The surface that the binder covered on its target, a bacterial VapC family toxin from a type II toxin-antitoxin system, was mostly helical. One stretch displayed positively charged arginines, and beside it lay a patch of leucine, methionine and phenylalanine side chains, edged by polar residues and loops. The binder was an antibody Fv, with residues numbered sequentially along each chain rather than by an antibody scheme. Every structure and binding effect described here was computed, not measured.

Target sequence: MKYLVDTNVCIFLMKNTYPAMTRRFLSMDPSDFYISSVTLYELEYGAEKSKWGERNRNNLMLFLSPFSIIPFDSNDAYYAGKIRNYLEEKGTLIGPYDIQIAAQGLARNMVVLTHNVDEFKRVPDLKTEDWVA

Starting binder: VH: EVQLQESGPSLVKPSQTLSLTCSVTGDSISIGEISWIRKFPGNKLEYMGYITEFGDTDYHPSLKSRISITRDTSKNQYYLQLNSVTTEDTATYYCASGALKVWGAGTTVTVSS VL: DIVLTQSPATLSVTPGDSVSLSCRASQSVGDDLHWYQQKSHESPRLLIKYASTRLSGIPSRFSGSGSGTDFTLSINSVETEDFGMYFCQQSLSDPLTFGGGTKLEIK

Predicted complex (target, then binder):
């Protein structure tokens, strides 16, 4: 099973906000986990804003080390276009970064690991899991 | 592959501080949390606490006033300090990682005068 | 603290017998329940994680089931190397807690 970890779950893992989630993550093979380059951008922005501090910037480097970073490519963009149009027609648009993460989840047959399930479930056929609940 | 090994004194006098070291070797991906667990005479296991790869700690409430878990990331070593020990702290002490998937061999500590 | 009650405390069997070990939680732990084996003079060994997921390298005669408050470790056709202590452990709520153990012994 391949997991695409969304930005908020990355933050929860780094801060150990939900210890049971952290333990489930640590019990699994690190090669099953992926991070979008979109998520990497959001985490780098958070670190630059001083939200993370100098200690937390070093922690970001450590956190990222076991993950495969997947670039947002042209096939992902194809899926993203379809998702955005569908959600606009339904009046249920989600955030632009969430659309890109969802597109990668569909294009690459990955389960999106998120606590924001209500938003990601709006995307047809997207597999999601929430390890908080 | 991650390997853990505990080291420290096997005998500590009451009221002293017990200090143990967990030395970790292998792939750093598997070292997200280091936990300390002890097994009392009579086969009862007690989870003592953990330290994350980011330095955050959490301790069993009954130990919180006298336990400290620290680390030296440059040496891949993790430390348990238990202050003001009594004979009831006599146990085999283990460190573990990967949500308790990988355990050290354990080190037996006797607290007696 | 979530209390895990294991029964029986001791289980005496002949190799080839099939057995079931029980773990009951004082409140729901979902599937955040794990099983360990500990033989004399050895460290605990994780057998089953998250109620039913057997770790790589664990013989197929071991299986886990249950959710919420009632959990079972089953051993089909016990082998001589299986004798020892078995512990359950929950990881849903801090502090993490272990059961009191079941001793699986020959006879």

In the starting model, which served as the first running best, the light chain faced target R23, R24 and S27. The heavy chain reached from that helix across to target M14 and N16 and to the stretch from R55 to P66.

Against the running best, heavy-chain Y50Q was predicted to leave a much poorer binder. This CDR-H2 tyrosine had formed a hydrogen bond with target N16, and the variant could not be placed reliably on the target. Glutamine can also form hydrogen bonds, but it probably lacked the reach and rigidity of the ring.

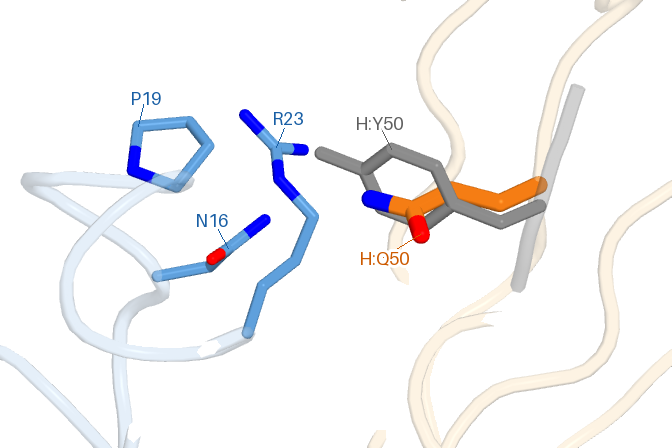
Heavy-chain Y50Q near target N16, P19 and R23, with the old side chain gray, the new one orange and target residues blue, as in all the close-ups. Only one of the repeated predictions is pictured each time, with dashes for its possible hydrogen bonds; the description keeps to bonds found in a majority of the models.

With heavy-chain F54K and light-chain L92I introduced, predicted affinity fell sharply. F54, in CDR-H2, had rested against target M14, N59 and L62, its backbone hydrogen-bonded to R55, while L92, in CDR-L3, had only grazed target A20 and R23. No dependable pose emerged. A charge in a largely nonpolar patch was a plausible cause, but the substitutions were not tested separately.

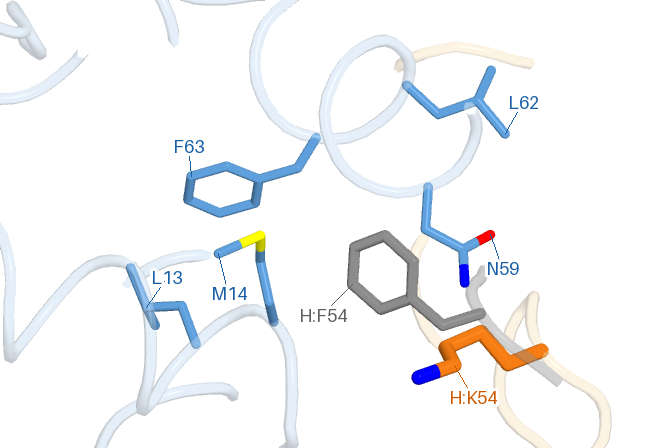
Heavy-chain F54K beside target L13, M14, N59, L62 and F63.

Once heavy-chain T52K was made, the modelled interaction was severely undermined. The compact CDR-H2 threonine had sat against target N16, and with lysine the binding pose became uncertain. A long, charged side chain may have been hard to accommodate there.

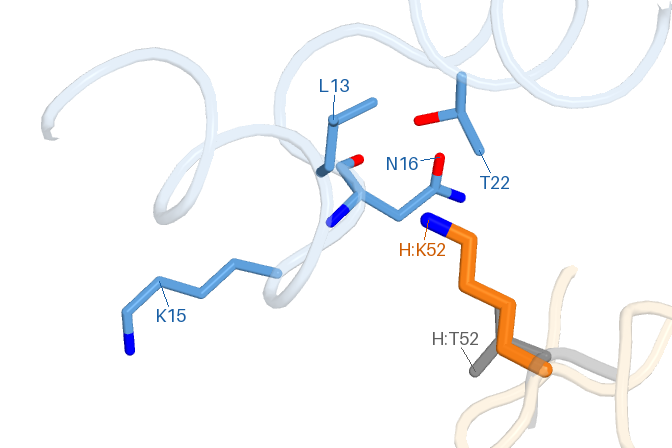
Heavy-chain T52K laid onto the earlier design's pose, near target L13, K15, N16 and T22.

With heavy-chain F54M and light-chain D94S, the predicted hold on the target loosened greatly. Methionine kept position 54 nonpolar, but serine removed the CDR-L3 charge that had formed a salt bridge with target R23. The complex could not be modelled with confidence, and either change might have been responsible.

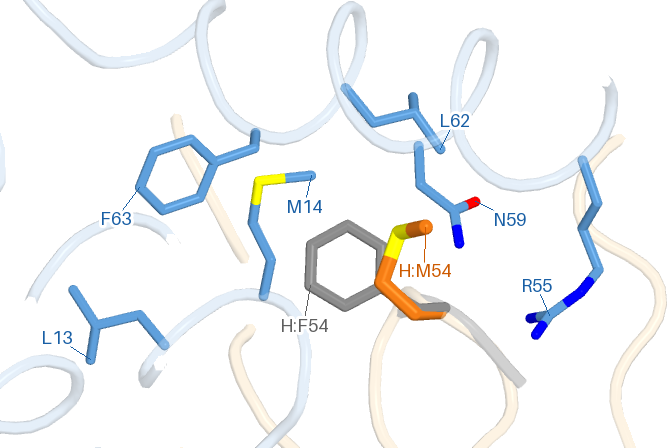
Heavy-chain F54M laid onto the earlier design's pose, among target L13, M14, R55, N59, L62 and F63.

For the binder carrying heavy-chain Y50V, computed association was disfavored relative to the running best. Valine, short and without a hydroxyl, lost the hydrogen bond to target N16 and made no lasting contact in its place. The contacts did not explain why it cost less than glutamine had.

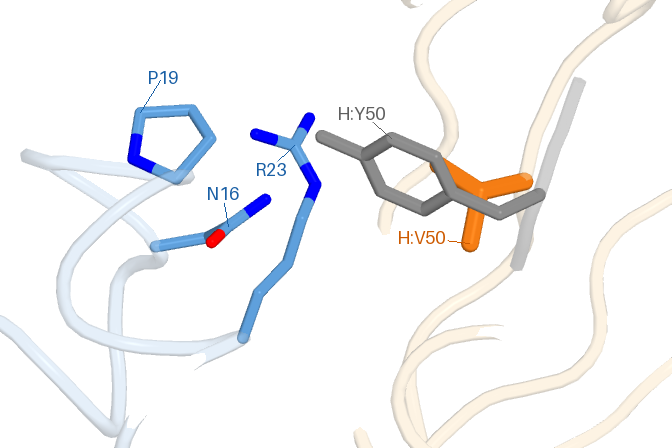
Heavy-chain Y50V near target N16, P19 and R23.

Grafting light-chain K49R onto the running best loosened its predicted grip considerably. This framework lysine had donated a hydrogen bond to the backbone of target S27, and the variant found no convincing pose. Arginine preserved the charge, so its broader tip may have fitted poorly.

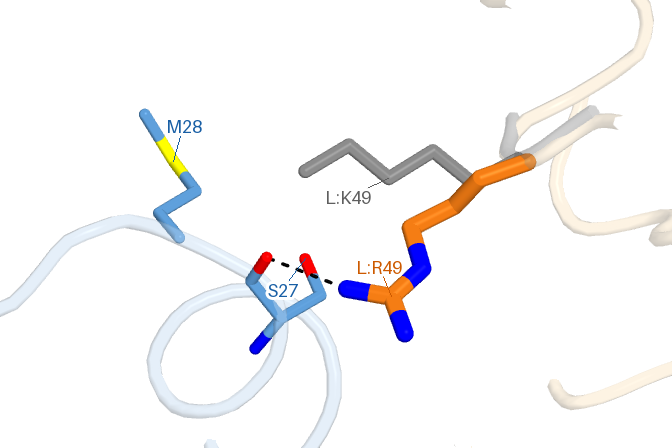
Light-chain K49R beside target S27 and M28.

Compared with the running best, light-chain L96Y was expected to give a far poorer binder. The CDR-L3 leucine had lain against target R23, whose side chain offers a nonpolar stem as well as a charge. Tyrosine left the pose unresolved, perhaps because its ring crowded that arginine.

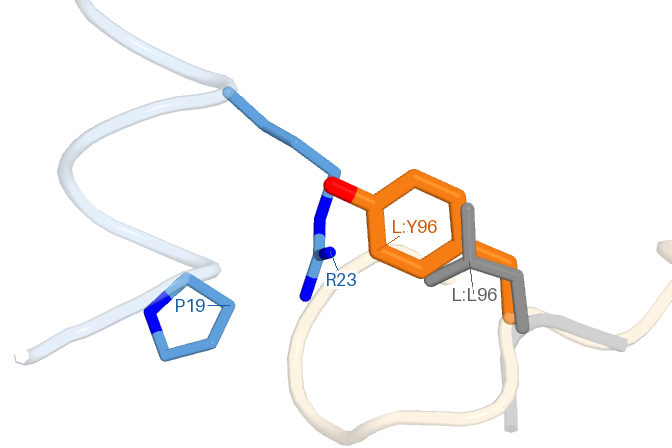
Light-chain L96Y laid onto the earlier design's pose, near target P19 and R23.

When light-chain Y50L and L96Y were introduced together, predicted affinity dropped steeply. Light-chain Y50, in CDR-L2, had leaned on target R24 and hydrogen-bonded to its backbone, a bond that a leucine side chain cannot make. No trustworthy pose was obtained, but L96Y had done as much alone, so the effect of Y50L remained unknown.

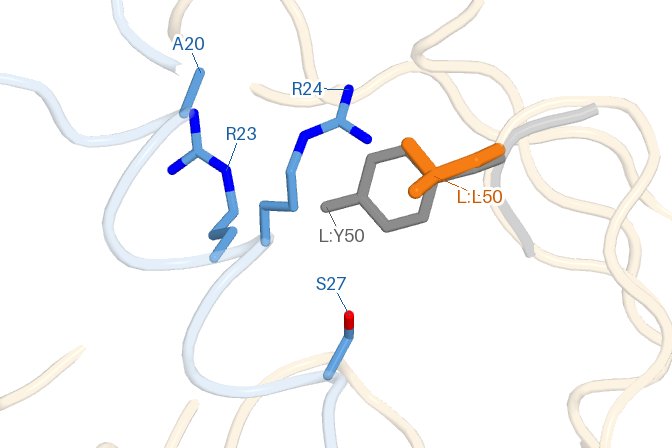
Light-chain Y50L laid onto the earlier design's pose, near target A20, R23, R24 and S27.

After light-chain K49D was made, the computed interaction was badly weakened. Aspartate is short and cannot donate the hydrogen bond that lysine had offered to the backbone of target S27, and the model settled on no clear pose. Together with the arginine result, this suggested that both the shape and the chemistry of lysine mattered.

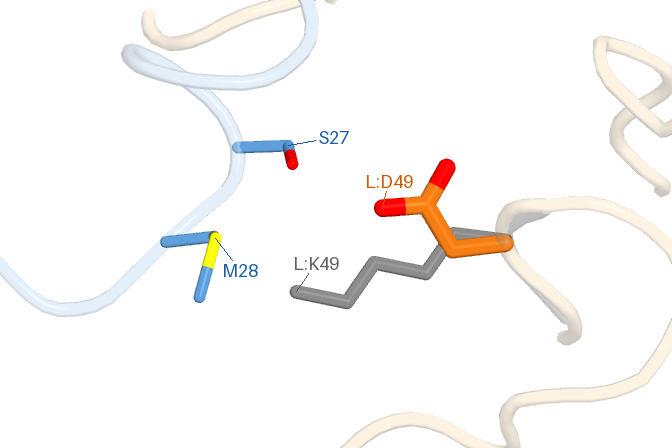
Light-chain K49D laid onto the earlier design's pose, beside target S27 and M28.

With heavy-chain F54I and light-chain L92F, the modelled hold became much looser. A branched side chain replaced the ring against target M14, N59 and L62, while a bulky ring arrived near target A20 and R23. The placement of the binder was doubtful, and the loss could not be assigned to either substitution.

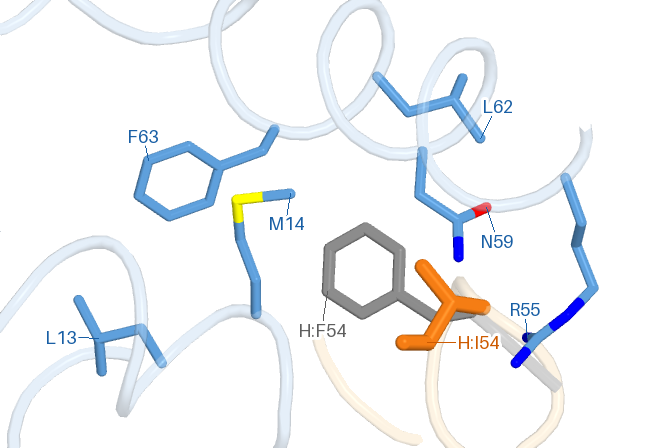
Heavy-chain F54I laid onto the earlier design's pose, among target L13, M14, R55, N59, L62 and F63.

For the binder carrying heavy-chain E53L, predicted association was favored over the running best. The CDR-H2 glutamate had only brushed target L62, whereas leucine settled against it. A nonpolar side chain probably suited this neighbor better than a charge that prefers water. This variant became the running best.

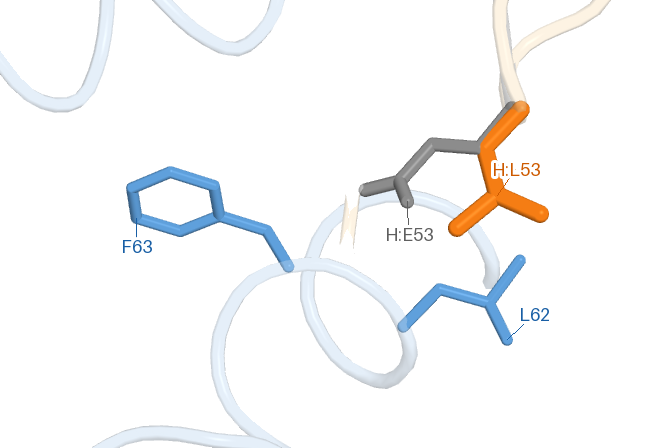
Heavy-chain E53L beside target L62 and F63.

Adding heavy-chain Y50F to the running best greatly loosened its computed grip. Phenylalanine still touched target N16 but could not form the hydrogen bond, and heavy-chain A99 in CDR-H3 gained contact with target R23 while losing S27. Since only the hydroxyl had been removed, that group seemed important. The glutamine and valine results were consistent with a need for a precisely placed polar group.

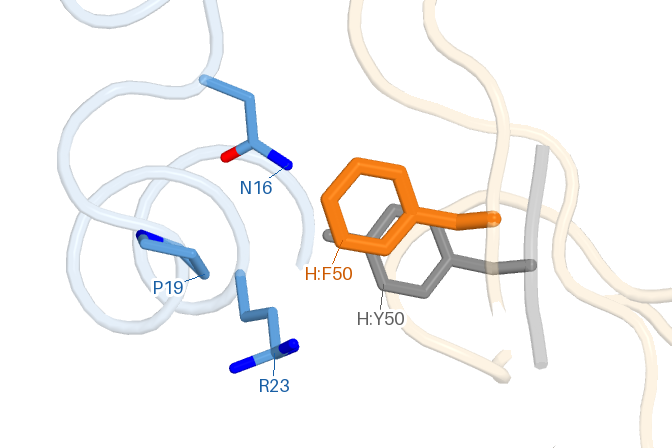
Heavy-chain Y50F near target N16, P19 and R23.

Against the running best, heavy-chain G32R was predicted to yield a better binder. The CDR-H1 glycine had scarcely reached target L26. Arginine lay along target L26 and P66 and formed hydrogen bonds with S65 and the backbone of L62 and F63. Its stem apparently filled unused space, while its tip suited the backbone carbonyls available near the end of a helix. It was carried forward alongside E53L.

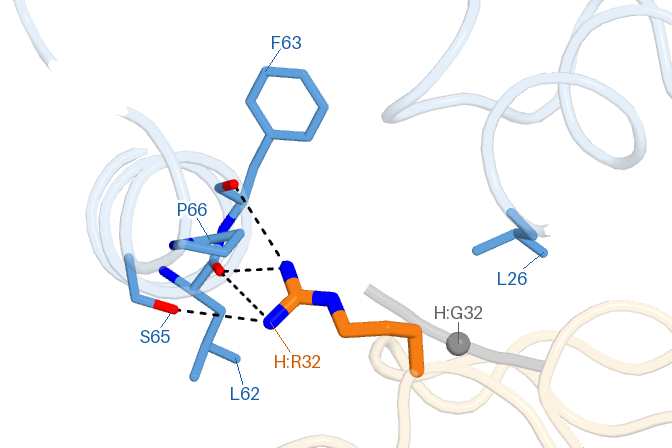
Heavy-chain G32R among target L26, L62, F63, S65 and P66.

With heavy-chain E33Q and K101Q introduced, predicted affinity rose. In CDR-H1, Q33 kept the contact that glutamate had made with target L26, now without a charge. In CDR-H3, K101 had made no persistent contact, whereas Q101 nestled against target S27 and hydrogen-bonded to its backbone. Either the new bond or the neutral neighbor for L26 could have helped, and both substitutions entered the running best.

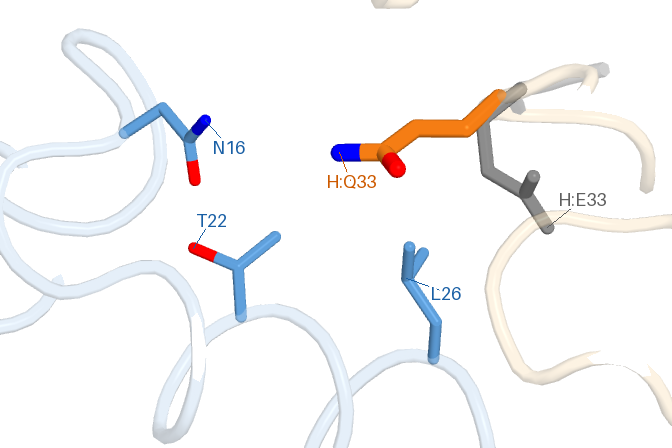
Heavy-chain E33Q near target N16, T22 and L26.

Once heavy-chain F54L was made, the modelled interaction was preserved at about the level of the running best. By this stage F54 lay against target M14, N59 and F63. Leucine kept M14 and N59, while heavy-chain L53 picked up F63 and heavy-chain T52 gained contact with N16. An aromatic ring thus seemed dispensable in this background, perhaps because the neighbors compensated. The running best kept F54.

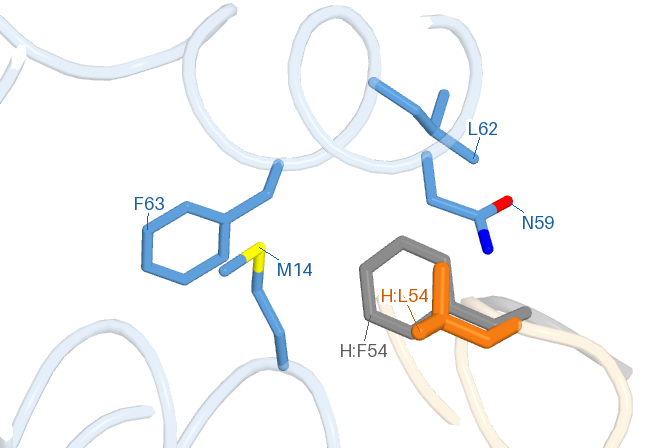
Heavy-chain F54L beside target M14, N59, L62 and F63.

With light-chain Y50E, the predicted hold loosened drastically. Glutamate stayed against target R24 and formed a salt bridge with it, but lost the tyrosine's hydrogen bond to its backbone. New contacts from light-chain K49 to target S27 and from light-chain S91 to target R23 did not make up the difference. R24 was already paired with light-chain D31 and D32, so more negative charge probably offered less than the ring and backbone bond had.

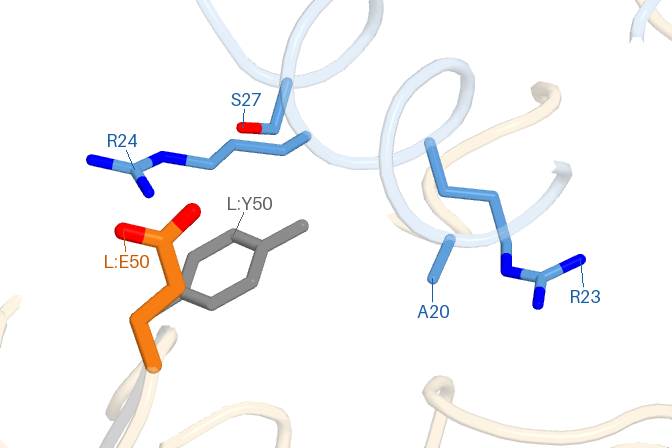
Light-chain Y50E near target A20, R23, R24 and S27.

For the binder carrying light-chain D32E, computed association was on par with the running best. Both acids at this CDR-L1 position formed a salt bridge with target R24, whose flexible side chain presumably accommodated the extra length. The substitution was not carried forward.

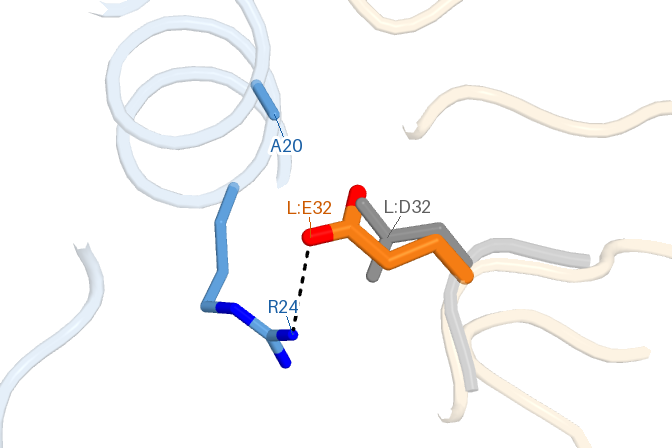
Light-chain D32E near target A20 and R24.

The best design overall combined heavy-chain G32R, E33Q, E53L and K101Q with the original light chain. It was predicted to bind far better than the starting design, and its interface was modelled with confidence.

Final binder: VH: EVQLQESGPSLVKPSQTLSLTCSVTGDSISIRQISWIRKFPGNKLEYMGYITLFGDTDYHPSLKSRISITRDTSKNQYYLQLNSVTTEDTATYYCASGALQVWGAGTTVTVSS VL: DIVLTQSPATLSVTPGDSVSLSCRASQSVGDDLHWYQQKSHESPRLLIKYASTRLSGIPSRFSGSGSGTDFTLSINSVETEDFGMYFCQQSLSDPLTFGGGTKLEIK

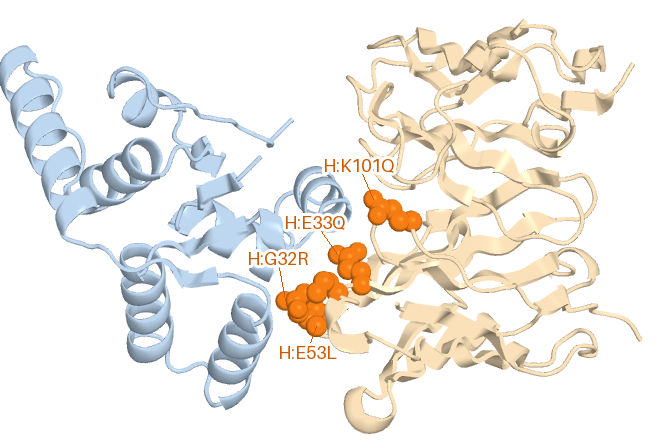
The whole final complex, with the target pale blue, the binder pale orange and the side chains that differ from the start shown as orange spheres.

Along the target's arginine-bearing helix, the predictions favored keeping the light chain's existing partners. Acids at light-chain 31 and 32 met R24, with aspartate or glutamate serving at 32, and light-chain D94 and L96 met R23, although D94 was never changed alone. Light-chain Y50 and K49 bonded to the backbone of R24 and S27. Across the rest of the site, the predictions favored a tyrosine at heavy-chain 50 for target N16, a leucine at heavy-chain 53 for L62, and phenylalanine or leucine at heavy-chain 54 for the patch around M14. They also favored an arginine at heavy-chain 32 reaching the backbone of L62 and F63, and glutamines at heavy-chain 33 and 101, tested only as a pair, beside L26 and S27.

The changes to avoid, by these predictions, were removing the hydroxyl of heavy-chain Y50, trading light-chain Y50 for another acid, replacing light-chain K49 even with arginine, and putting lysine at heavy-chain 52 or tyrosine at light-chain 96. The modelled gains came from keeping the established hydrogen bonds and salt bridges while giving underused heavy-chain positions side chains suited to the target surface beside them.